The target was RuvC from Thermosynechococcus vestitus, a crossover junction endodeoxyribonuclease that cuts Holliday junctions in DNA. Its site combined strands, a helix and a loop.

Target sequence: MRILGLDPGLATLGYGCIEVYRDTCQVRDFGVITTSADLPTGDRLQSLYNDLHTLIPILQPDLVALERLFFYRMSHTIGVAQARGVILLVLSQRHCPLLELTPPQVKQALTGYGNATKIEVQRAVQRELHLCTLPQPDDAADALAIALTASRHCGHING

Starting minibinder, 63 residues: QSISERLRELREETWEQIEEAMAEAEEAGGGERERLERRQMELAQLNGELAIALARELRAEQQ

Predicted structure:
Amino acid sequence: MRILGLDPGLATLGYGCIEVYRDTCQVRDFGVITTSADLPTGDRLQSLYNDLHTLIPILQPDLVALERLFFYRMSHTIGVAQARGVILLVLSQRHCPLLELTPPQVKQALTGYGNATKIEVQRAVQRELHLCTLPQPDDAADALAIALTASRHCGHING
Amino acid sequence: QSISERLRELREETWEQIEEAMAEAEEAGGGERERLERRQMELAQLNGELAIALARELRAEQQ
Repeated sequence: MRILGLDPGLATLGYGCIEVYRDTCQVRDFGVITTSADLPTGDRLQSLYNDLHTLIPILQPDLVALERLFFYRMSHTIGVAQARGVILLVLSQRHCPLLELTPPQVKQALTGYGNATKIEVQRAVQRELHLCTLPQPDDAADALAIALTASRHCGHING
Repeated sequence: QSISERLRELREETWEQIEEAMAEAEEAGGGERERLERRQMELAQLNGELAIALARELRAEQQ
């Protein structure tokens, strides 16, 4: 089972793809997709839309996982909300199965408690995926965390 | 060698460089660790760009 986690952002979108087989998870791919801040917002959204329609067929996910907006915070910007809207549109058009996770769900699944720090979550990702060091950049690491959490929820779909 | 095959090879090479940089960063400290982390960030962006380029090339080859 192939799971694609996405960490939405207009300037930078993180993606992390894992393969789940029986009781093991392996990293298949991760990276970031960027848009130039010099472009008008509409052009940036169009670029993201086109890139997602291009990226998804290459990664061939069985499930896409996203982090749900969880109250207002400094980490929730207009750009994040705009990027999420584009992602949801693309997934709907491609009929991709979607799982949405809250930040506490990601923290709880990976560390055992819902108020874990970012570094604690990333170290759990490192351990579970058998990586030598923390994945870089943070956007890609966060996307892998989202994908890994979704692998724990495969039998318990919220929806 | 087709363009899509070349792009696949570049993604493989990029992935190997990511793994190497991660392994080197495990033992590094100070400025060397910071340099390796910046290299990983650049490689992650390159990997995404190569994925996009590959997918566009595969669509073109299907015409």

On the target, the strands supplied Tyr15 and Val27 to Thr34, the helix presented a face from Asp51 to Ile58, and the loop ran from Leu131 to Pro137. The binder met this surface with two helices. Structures and outcomes were all computed, with changes in binding taken from a model's assessment of each interface rather than from measurement. Each trial made swaps in the binder and was compared with the baseline, the best design up to that point.

## Trial 1: Gln45Met and Ala55Leu

Gln45Met and Ala55Leu, both in helix 2, greatly reduced predicted binding. Gln45 had rested on target Val32, and Ala55 on target Thr54 and Ile58. Leucine may have been too bulky against the target helix, but the variant could not be placed reliably, so the cause stayed uncertain. The starting design remained the baseline.

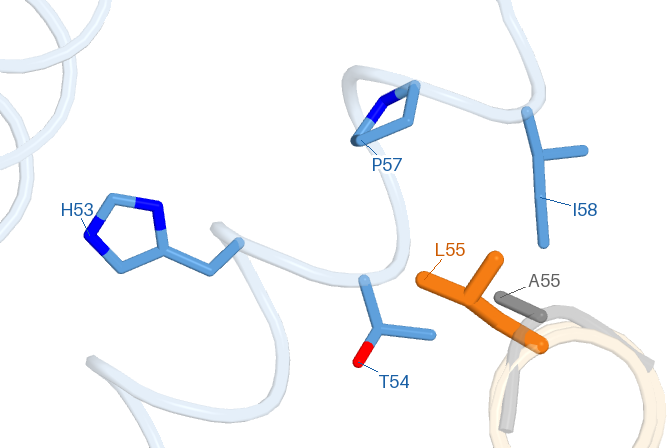
Ala55Leu is shown near target Thr54 and Ile58, with the old side chain gray, the new one orange and target residues blue. In every panel, a dashed line is a polar contact in that particular model; only those that persist from model to model count as bonds in the text.

## Trial 2: Met22Leu and Ala44Ile

With Met22Leu in helix 1 and Ala44Ile in helix 2, predicted binding was essentially unchanged. Met22 had touched target Leu131 and made a backbone hydrogen bond to Thr133, while Ala44 bonded backbone to backbone with target Val32. The binder now sat differently, with Leu22 on target Gln26 and Ile44 on target Val27, Asp29 and Phe30. The new packing perhaps offset the losses, and neither swap was kept.

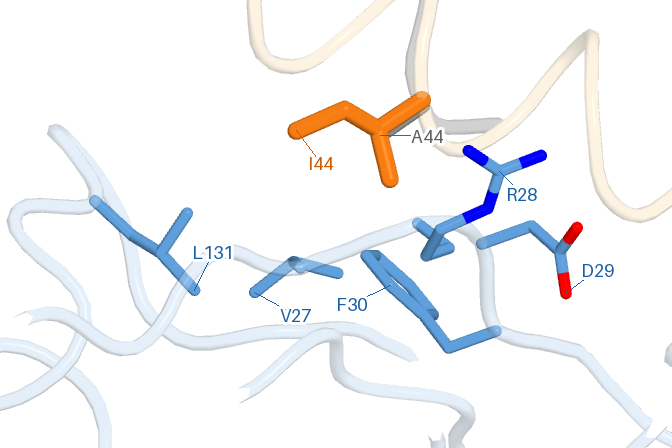
Ala44Ile appears beside target Val27, Asp29 and Phe30, with the old binder laid onto the new pose.

## Trial 3: Glu26Ala and Met41Ser

Glu26Ala and Met41Ser improved predicted binding and entered the baseline. In helix 1, Glu26 had lain against target Thr133, whereas alanine met Cys132. In helix 2, serine preserved methionine's contact with target Pro137. Smaller side chains may have fitted the loop more comfortably, although neither swap was tested alone.

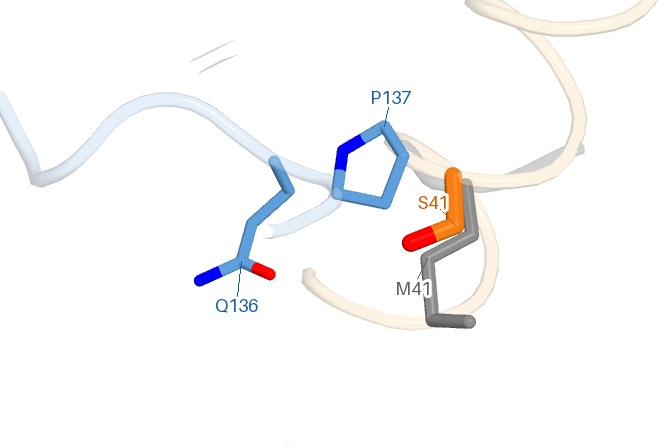
Met41Ser is shown with target Gln136 and Pro137.

## Trial 4: Gln40Ile and Asn47Ala

The predicted effect of Gln40Ile and Asn47Ala, both in helix 2, was strongly negative. Gln40 had leaned on target Gln136, and Asn47 had hydrogen-bonded to target Asp29 and the Phe30 backbone. Alanine has no amide to make those bonds, a plausible cost, though no dependable arrangement emerged to show it. Both swaps were dropped.

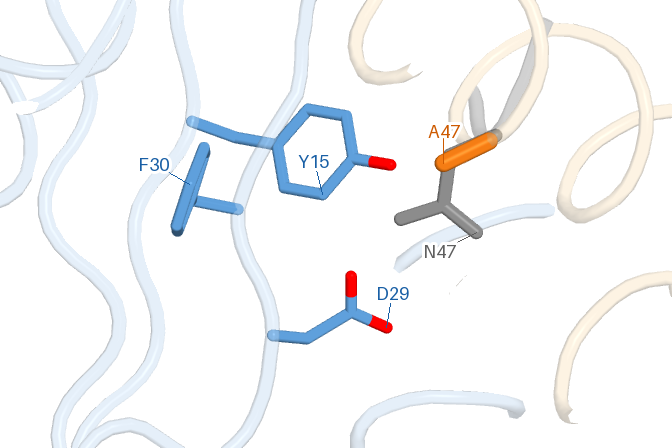
Asn47Ala is drawn among target Tyr15, Asp29 and Phe30.

## Trial 5: Met22Glu and Ala44Ile

Met22Glu with Ala44Ile was expected to hurt binding, and the baseline stood. Met22 had contacted target Leu131, and Ala44 had shared a backbone hydrogen bond with target Val32. The variant's position was uncertain. A charge beside leucine could have been unfavorable, and branched isoleucine could have obstructed the close approach of the backbones.

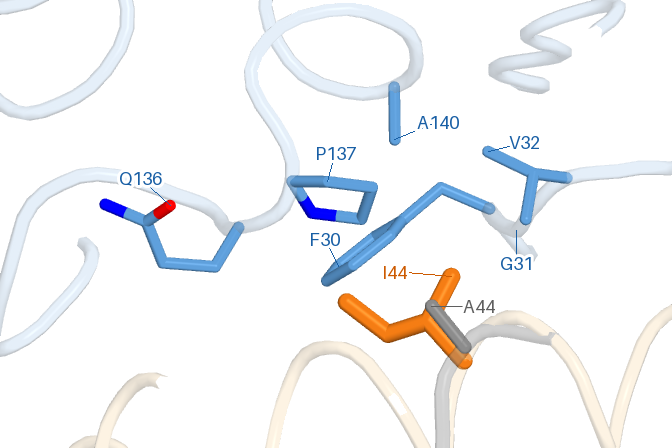
Ala44Ile is shown near target Phe30, Val32 and Pro137, with the variant laid onto the earlier pose.

## Trial 6: Glu37Lys and Leu54Lys

Predicted binding was reduced by Glu37Lys and Leu54Lys in helix 2, so neither was retained. Lys37 still touched target Gln136, but Lys54 gave up leucine's hydrophobic contact with target Ile58. Binder Gln40 gained hydrogen bonds to target Thr133 and the Leu134 backbone, and binder Ala44 reached target Pro137. These gains apparently did not cover the losses, which included binder Arg11's salt bridge to target Asp29 and binder Trp15's packing on target Val27 and Asp29.

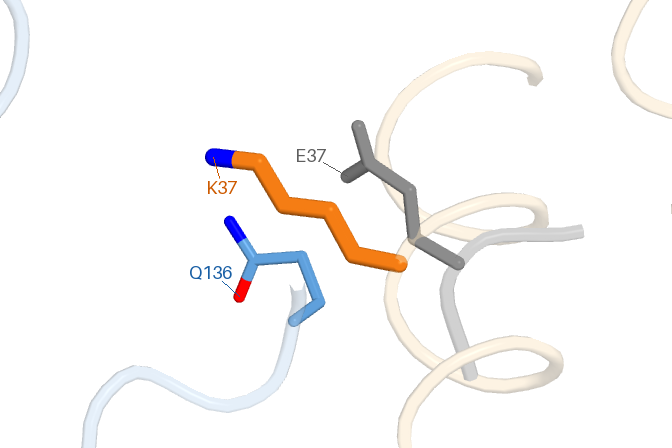
Glu37Lys appears next to target Gln136.

## Trial 7: Gln40Phe and Leu58Phe

Gln40Phe and Leu58Phe had a large negative predicted effect and were discarded. Gln40 had sat against target Gln136, while Leu58, late in helix 2, only grazed target Ile58. Rigid aromatic rings may have been hard to accommodate, but without a trustworthy model of the complex neither could be singled out.

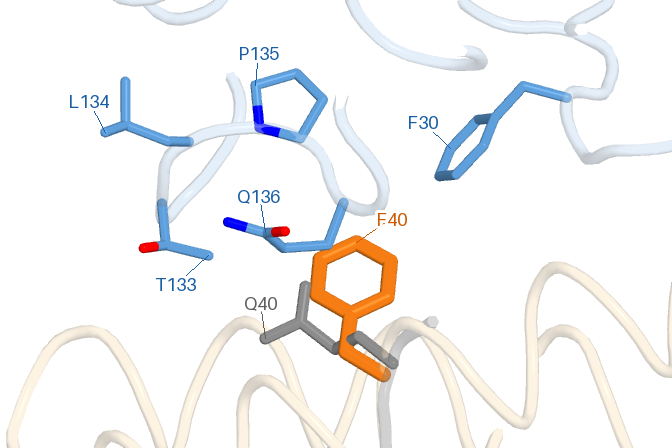
Gln40Phe is shown with target Phe30 and the loop from Thr133 to Gln136.

## Trial 8: Gln40Lys and Ala55Gly

Together, Gln40Lys and Ala55Gly reduced predicted binding, leaving the baseline as it was. The binder shifted, and position 40 left target Gln136 for a faint touch on Gln26 and Val27. Glycine merely brushed target Thr54, where alanine had packed against both Thr54 and Ile58. Looser contact with the loop and the helix probably contributed.

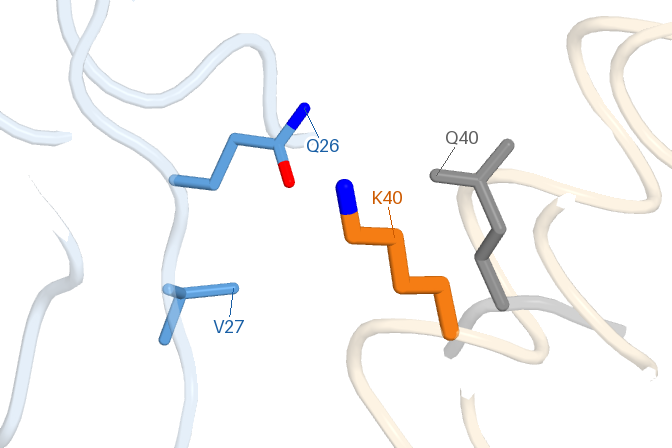
Gln40Lys is drawn near target Gln26 and Val27, with the old binder laid onto the new pose.

## Trial 9: Glu19Lys and Ala25His

The helix 1 swaps Glu19Lys and Ala25His were expected to help, and both were carried forward. Position 19 had no consistent target partner before or after. Ala25 had scarcely reached target Thr133, whereas histidine lay against it and formed a hydrogen bond. Binder Trp15 also gained contact with target Arg28. Histidine's longer reach offered the most direct explanation, though the charge reversal at 19 may have mattered too.

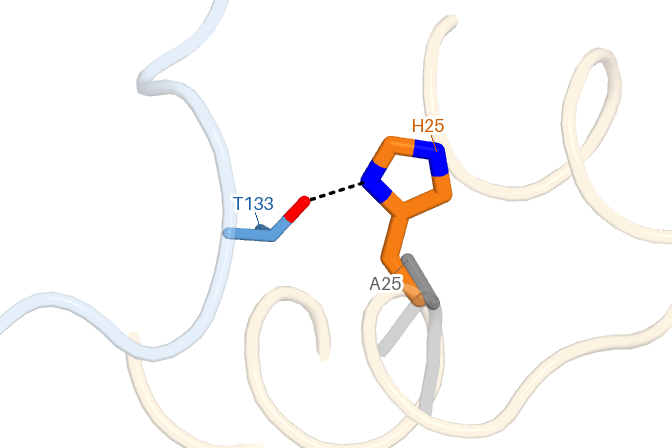
Ala25His is shown beside target Thr133.

## Trial 10: His25Ala and Asn47Ala

For His25Ala with Asn47Ala, the predicted effect was negative. In an altered pose, Ala25 lost the packing and hydrogen bond to target Thr133. Ala47 touched target Asp29 but lacked asparagine's bonds to that residue and the Phe30 backbone. Removing polar anchors from both helices likely left the binder less well positioned, and the pair was set aside.

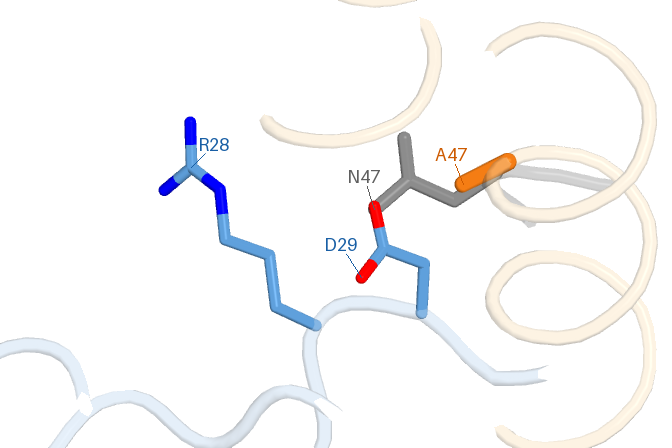
Asn47Ala appears with target Arg28 and Asp29, with the old binder laid onto the new pose.

## Trial 11: Ile18Leu and Ile52Met

Ile18Leu and Ile52Met reduced predicted binding and were not adopted. In helix 1, leucine stayed on target Phe30. In helix 2, methionine kept isoleucine's contacts with target Ile33 and Asp51 but lost Leu55. Since both swaps preserved hydrophobic character, side-chain shape seemed to matter at one or both positions.

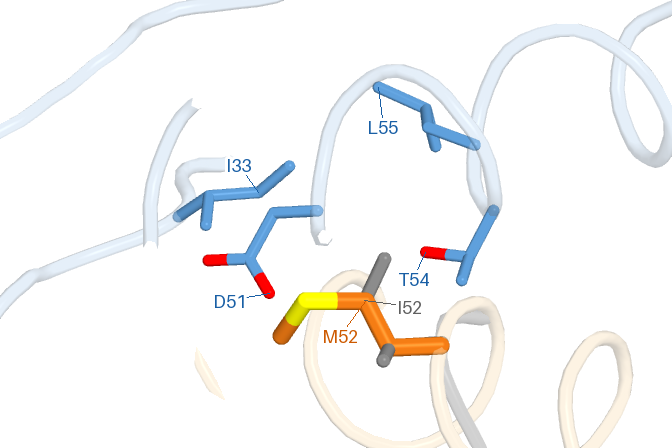
Ile52Met is shown among target Ile33, Asp51, Thr54 and Leu55.

## Trial 12: His25Ile and Ala55Gly

With His25Ile and Ala55Gly, predicted binding was greatly improved, and this became the baseline. Ile25 kept the packing on target Thr133 without histidine's hydrogen bond. Gly55 only skimmed target Thr54 and Ile58, on which alanine had rested. Binder Gln40 gained a hydrogen bond to the target Gln136 backbone, while binder Arg59 bonded to target Thr54 and no longer lay near the like charge of target Arg94.

Removing alanine's methyl group may have let helix 2 settle more favorably. However, the same swap had accompanied a decline in trial 8, so any benefit apparently depended on the surrounding sequence.

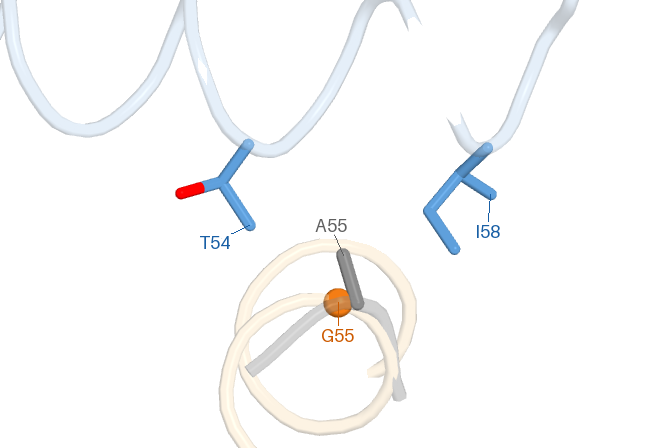
Ala55Gly is drawn opposite target Thr54 and Ile58.

## Trial 13: Trp15Tyr and Ala44Gln

Trp15Tyr and Ala44Gln were expected to hurt severely, and neither was kept. Tryptophan had covered target Val27 through Phe30, whereas the smaller tyrosine hardly reached Val27. Gln44 met target Phe30, Gly31 and Pro137 but lost the backbone bond to Val32. Binder Ile18 and Met22 also left target Phe30, and binder Glu37 left target Gln136. A new hydrogen bond from binder Asn47 to target Tyr15 evidently could not compensate.

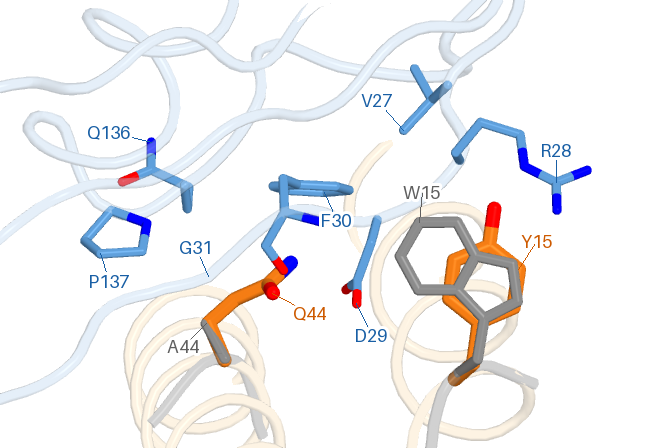
Ala44Gln and Trp15Tyr are shown with target Val27 through Gly31, Gln136 and Pro137.

## Trial 14: Gln45Asn and Ile52Asn

Predicted binding was sharply reduced by Gln45Asn and Ile52Asn, so the baseline held. Gln45 had contacted target Val32, and Ile52 had nestled among target Ile33, Asp51, Thr54 and Leu55. No reliable placement was found. Shortening position 45 and putting a polar amide into the partly hydrophobic patch at 52 were both plausible penalties.

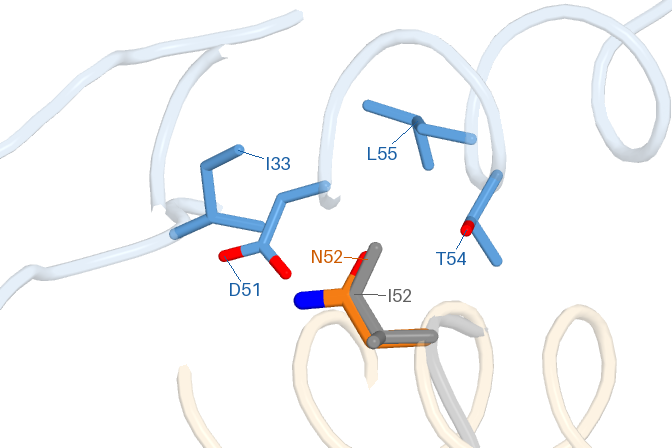
Ile52Asn appears near target Ile33, Asp51, Thr54 and Leu55, with the variant laid onto the earlier pose.

## Trial 15: Gly48Tyr and Arg59Tyr

Gly48Tyr and Arg59Tyr, in helix 2, had a negative predicted effect and were dropped. Gly48 had made a backbone hydrogen bond to target Tyr15, while its replacement packed against target Tyr15 and Ile33 and bonded to Asp51. Tyr59 lost arginine's bond to target Thr54 and found no stable partner. Binder Arg33 gained a hydrogen bond to target Thr133, but binder Ser41 parted from target Pro137, and binder Ala44 and Gln45 from target Val32. The ring at 48 may have wedged that stretch of helix away.

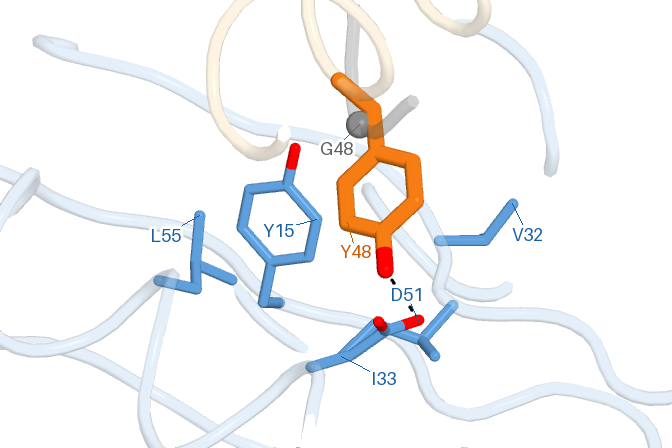
Gly48Tyr is shown with target Tyr15, Val32, Ile33 and Asp51.

## Trial 16: Ile52Arg and Leu54Lys

Ile52Arg with Leu54Lys was expected to hurt greatly, and the baseline was retained. Ile52 had contacted target Ile33, Asp51, Thr54 and Leu55, and Leu54 had met target Ile58. The new contacts could not be established, but long, charged side chains probably suited this hydrophobic packing poorly, even with acidic Asp51 nearby.

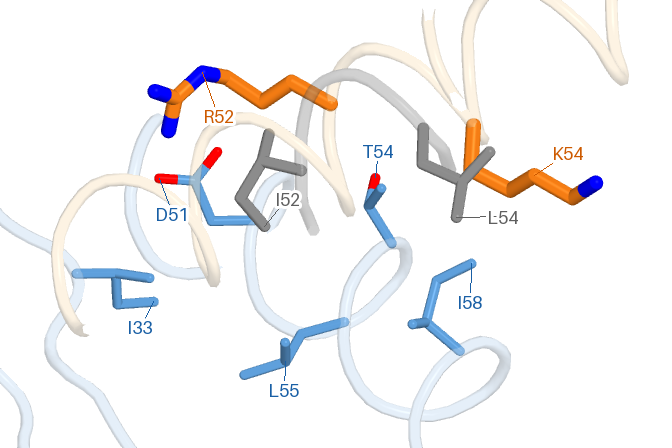
Ile52Arg and Leu54Lys are drawn by target Ile33, Asp51, Leu55 and Ile58, with the variant laid onto the earlier pose.

## Trial 17: Arg11Met and Gln45Ile

Arg11Met and Gln45Ile left predicted binding much reduced, and neither was carried forward. Arg11 had formed a salt bridge with target Asp29, and Gln45 had lain on target Val32. The binder moved, bringing Met11 to target Ile58 and Ile45 to target Phe30. The charge pair may have helped set an orientation that hydrophobic packing alone did not specify.

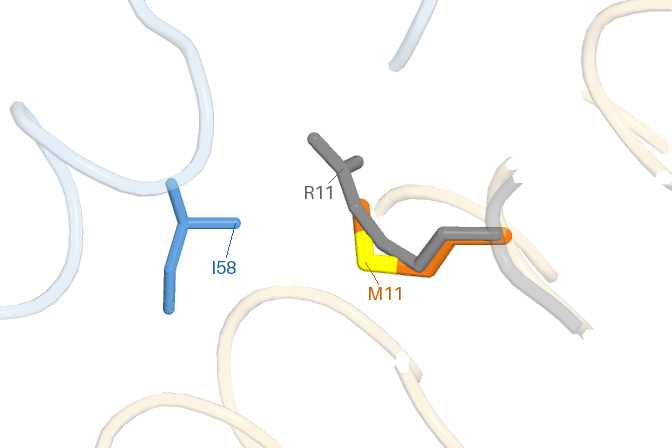
Arg11Met is shown near target Ile58, with the old binder laid onto the new pose.

## The best design

The design from trial 12 ranked highest, with predicted binding greatly improved over the start. It carried Glu19Lys, Ala25Ile, Glu26Ala, Met41Ser and Ala55Gly, and its interface was modelled with confidence.

Final sequence: QSISERLRELREETWEQIKEAMAEIAEAGGGERERLERRQSELAQLNGELAIALGRELRAEQQ

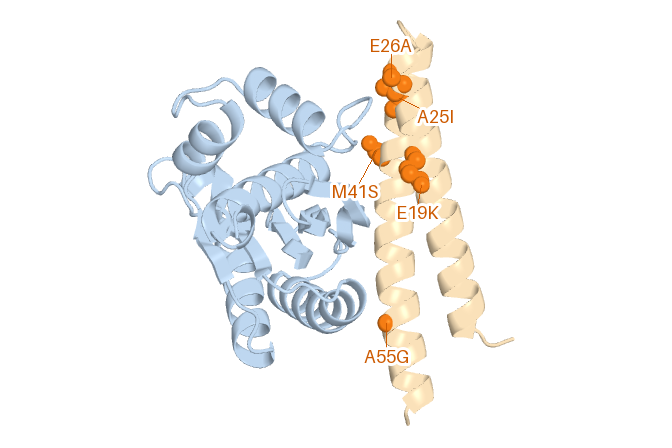
The final complex shows the target in pale blue and the binder in pale orange, with side chains that differ from the start as orange spheres.

## What the predictions favored

Along the target strands, the predictions favored a broad aromatic side chain at binder position 15, with hydrophobic Ile18 and Met22 against target Phe30. Binder Arg11 and Asn47 supplied a positive charge and an amide for target Asp29, and binder Gln45 lay on target Val32. Small Ala44 and Gly48 left the binder room for backbone hydrogen bonds.

At the target loop, the preferred binder combined Ile25 reaching target Thr133, small residues at 26 and 41, and Gln40 bonded to the target Gln136 backbone. Facing the target helix, it had hydrophobic Ile52 and Leu54, little bulk at 55, and Arg56 and Arg59 paired with target Asp51 and Thr54, respectively.

Because swaps came in pairs, the preferences of single positions remained inferences. With that limit, the predictions argued against charged or polar side chains at binder positions 52 and 54, bulk at 48 or 55, and larger residues at 44, which were neutral at best. They also argued against replacing binder Arg11, Trp15, Gln40, Gln45 or Asn47, even where the replacement found new contacts.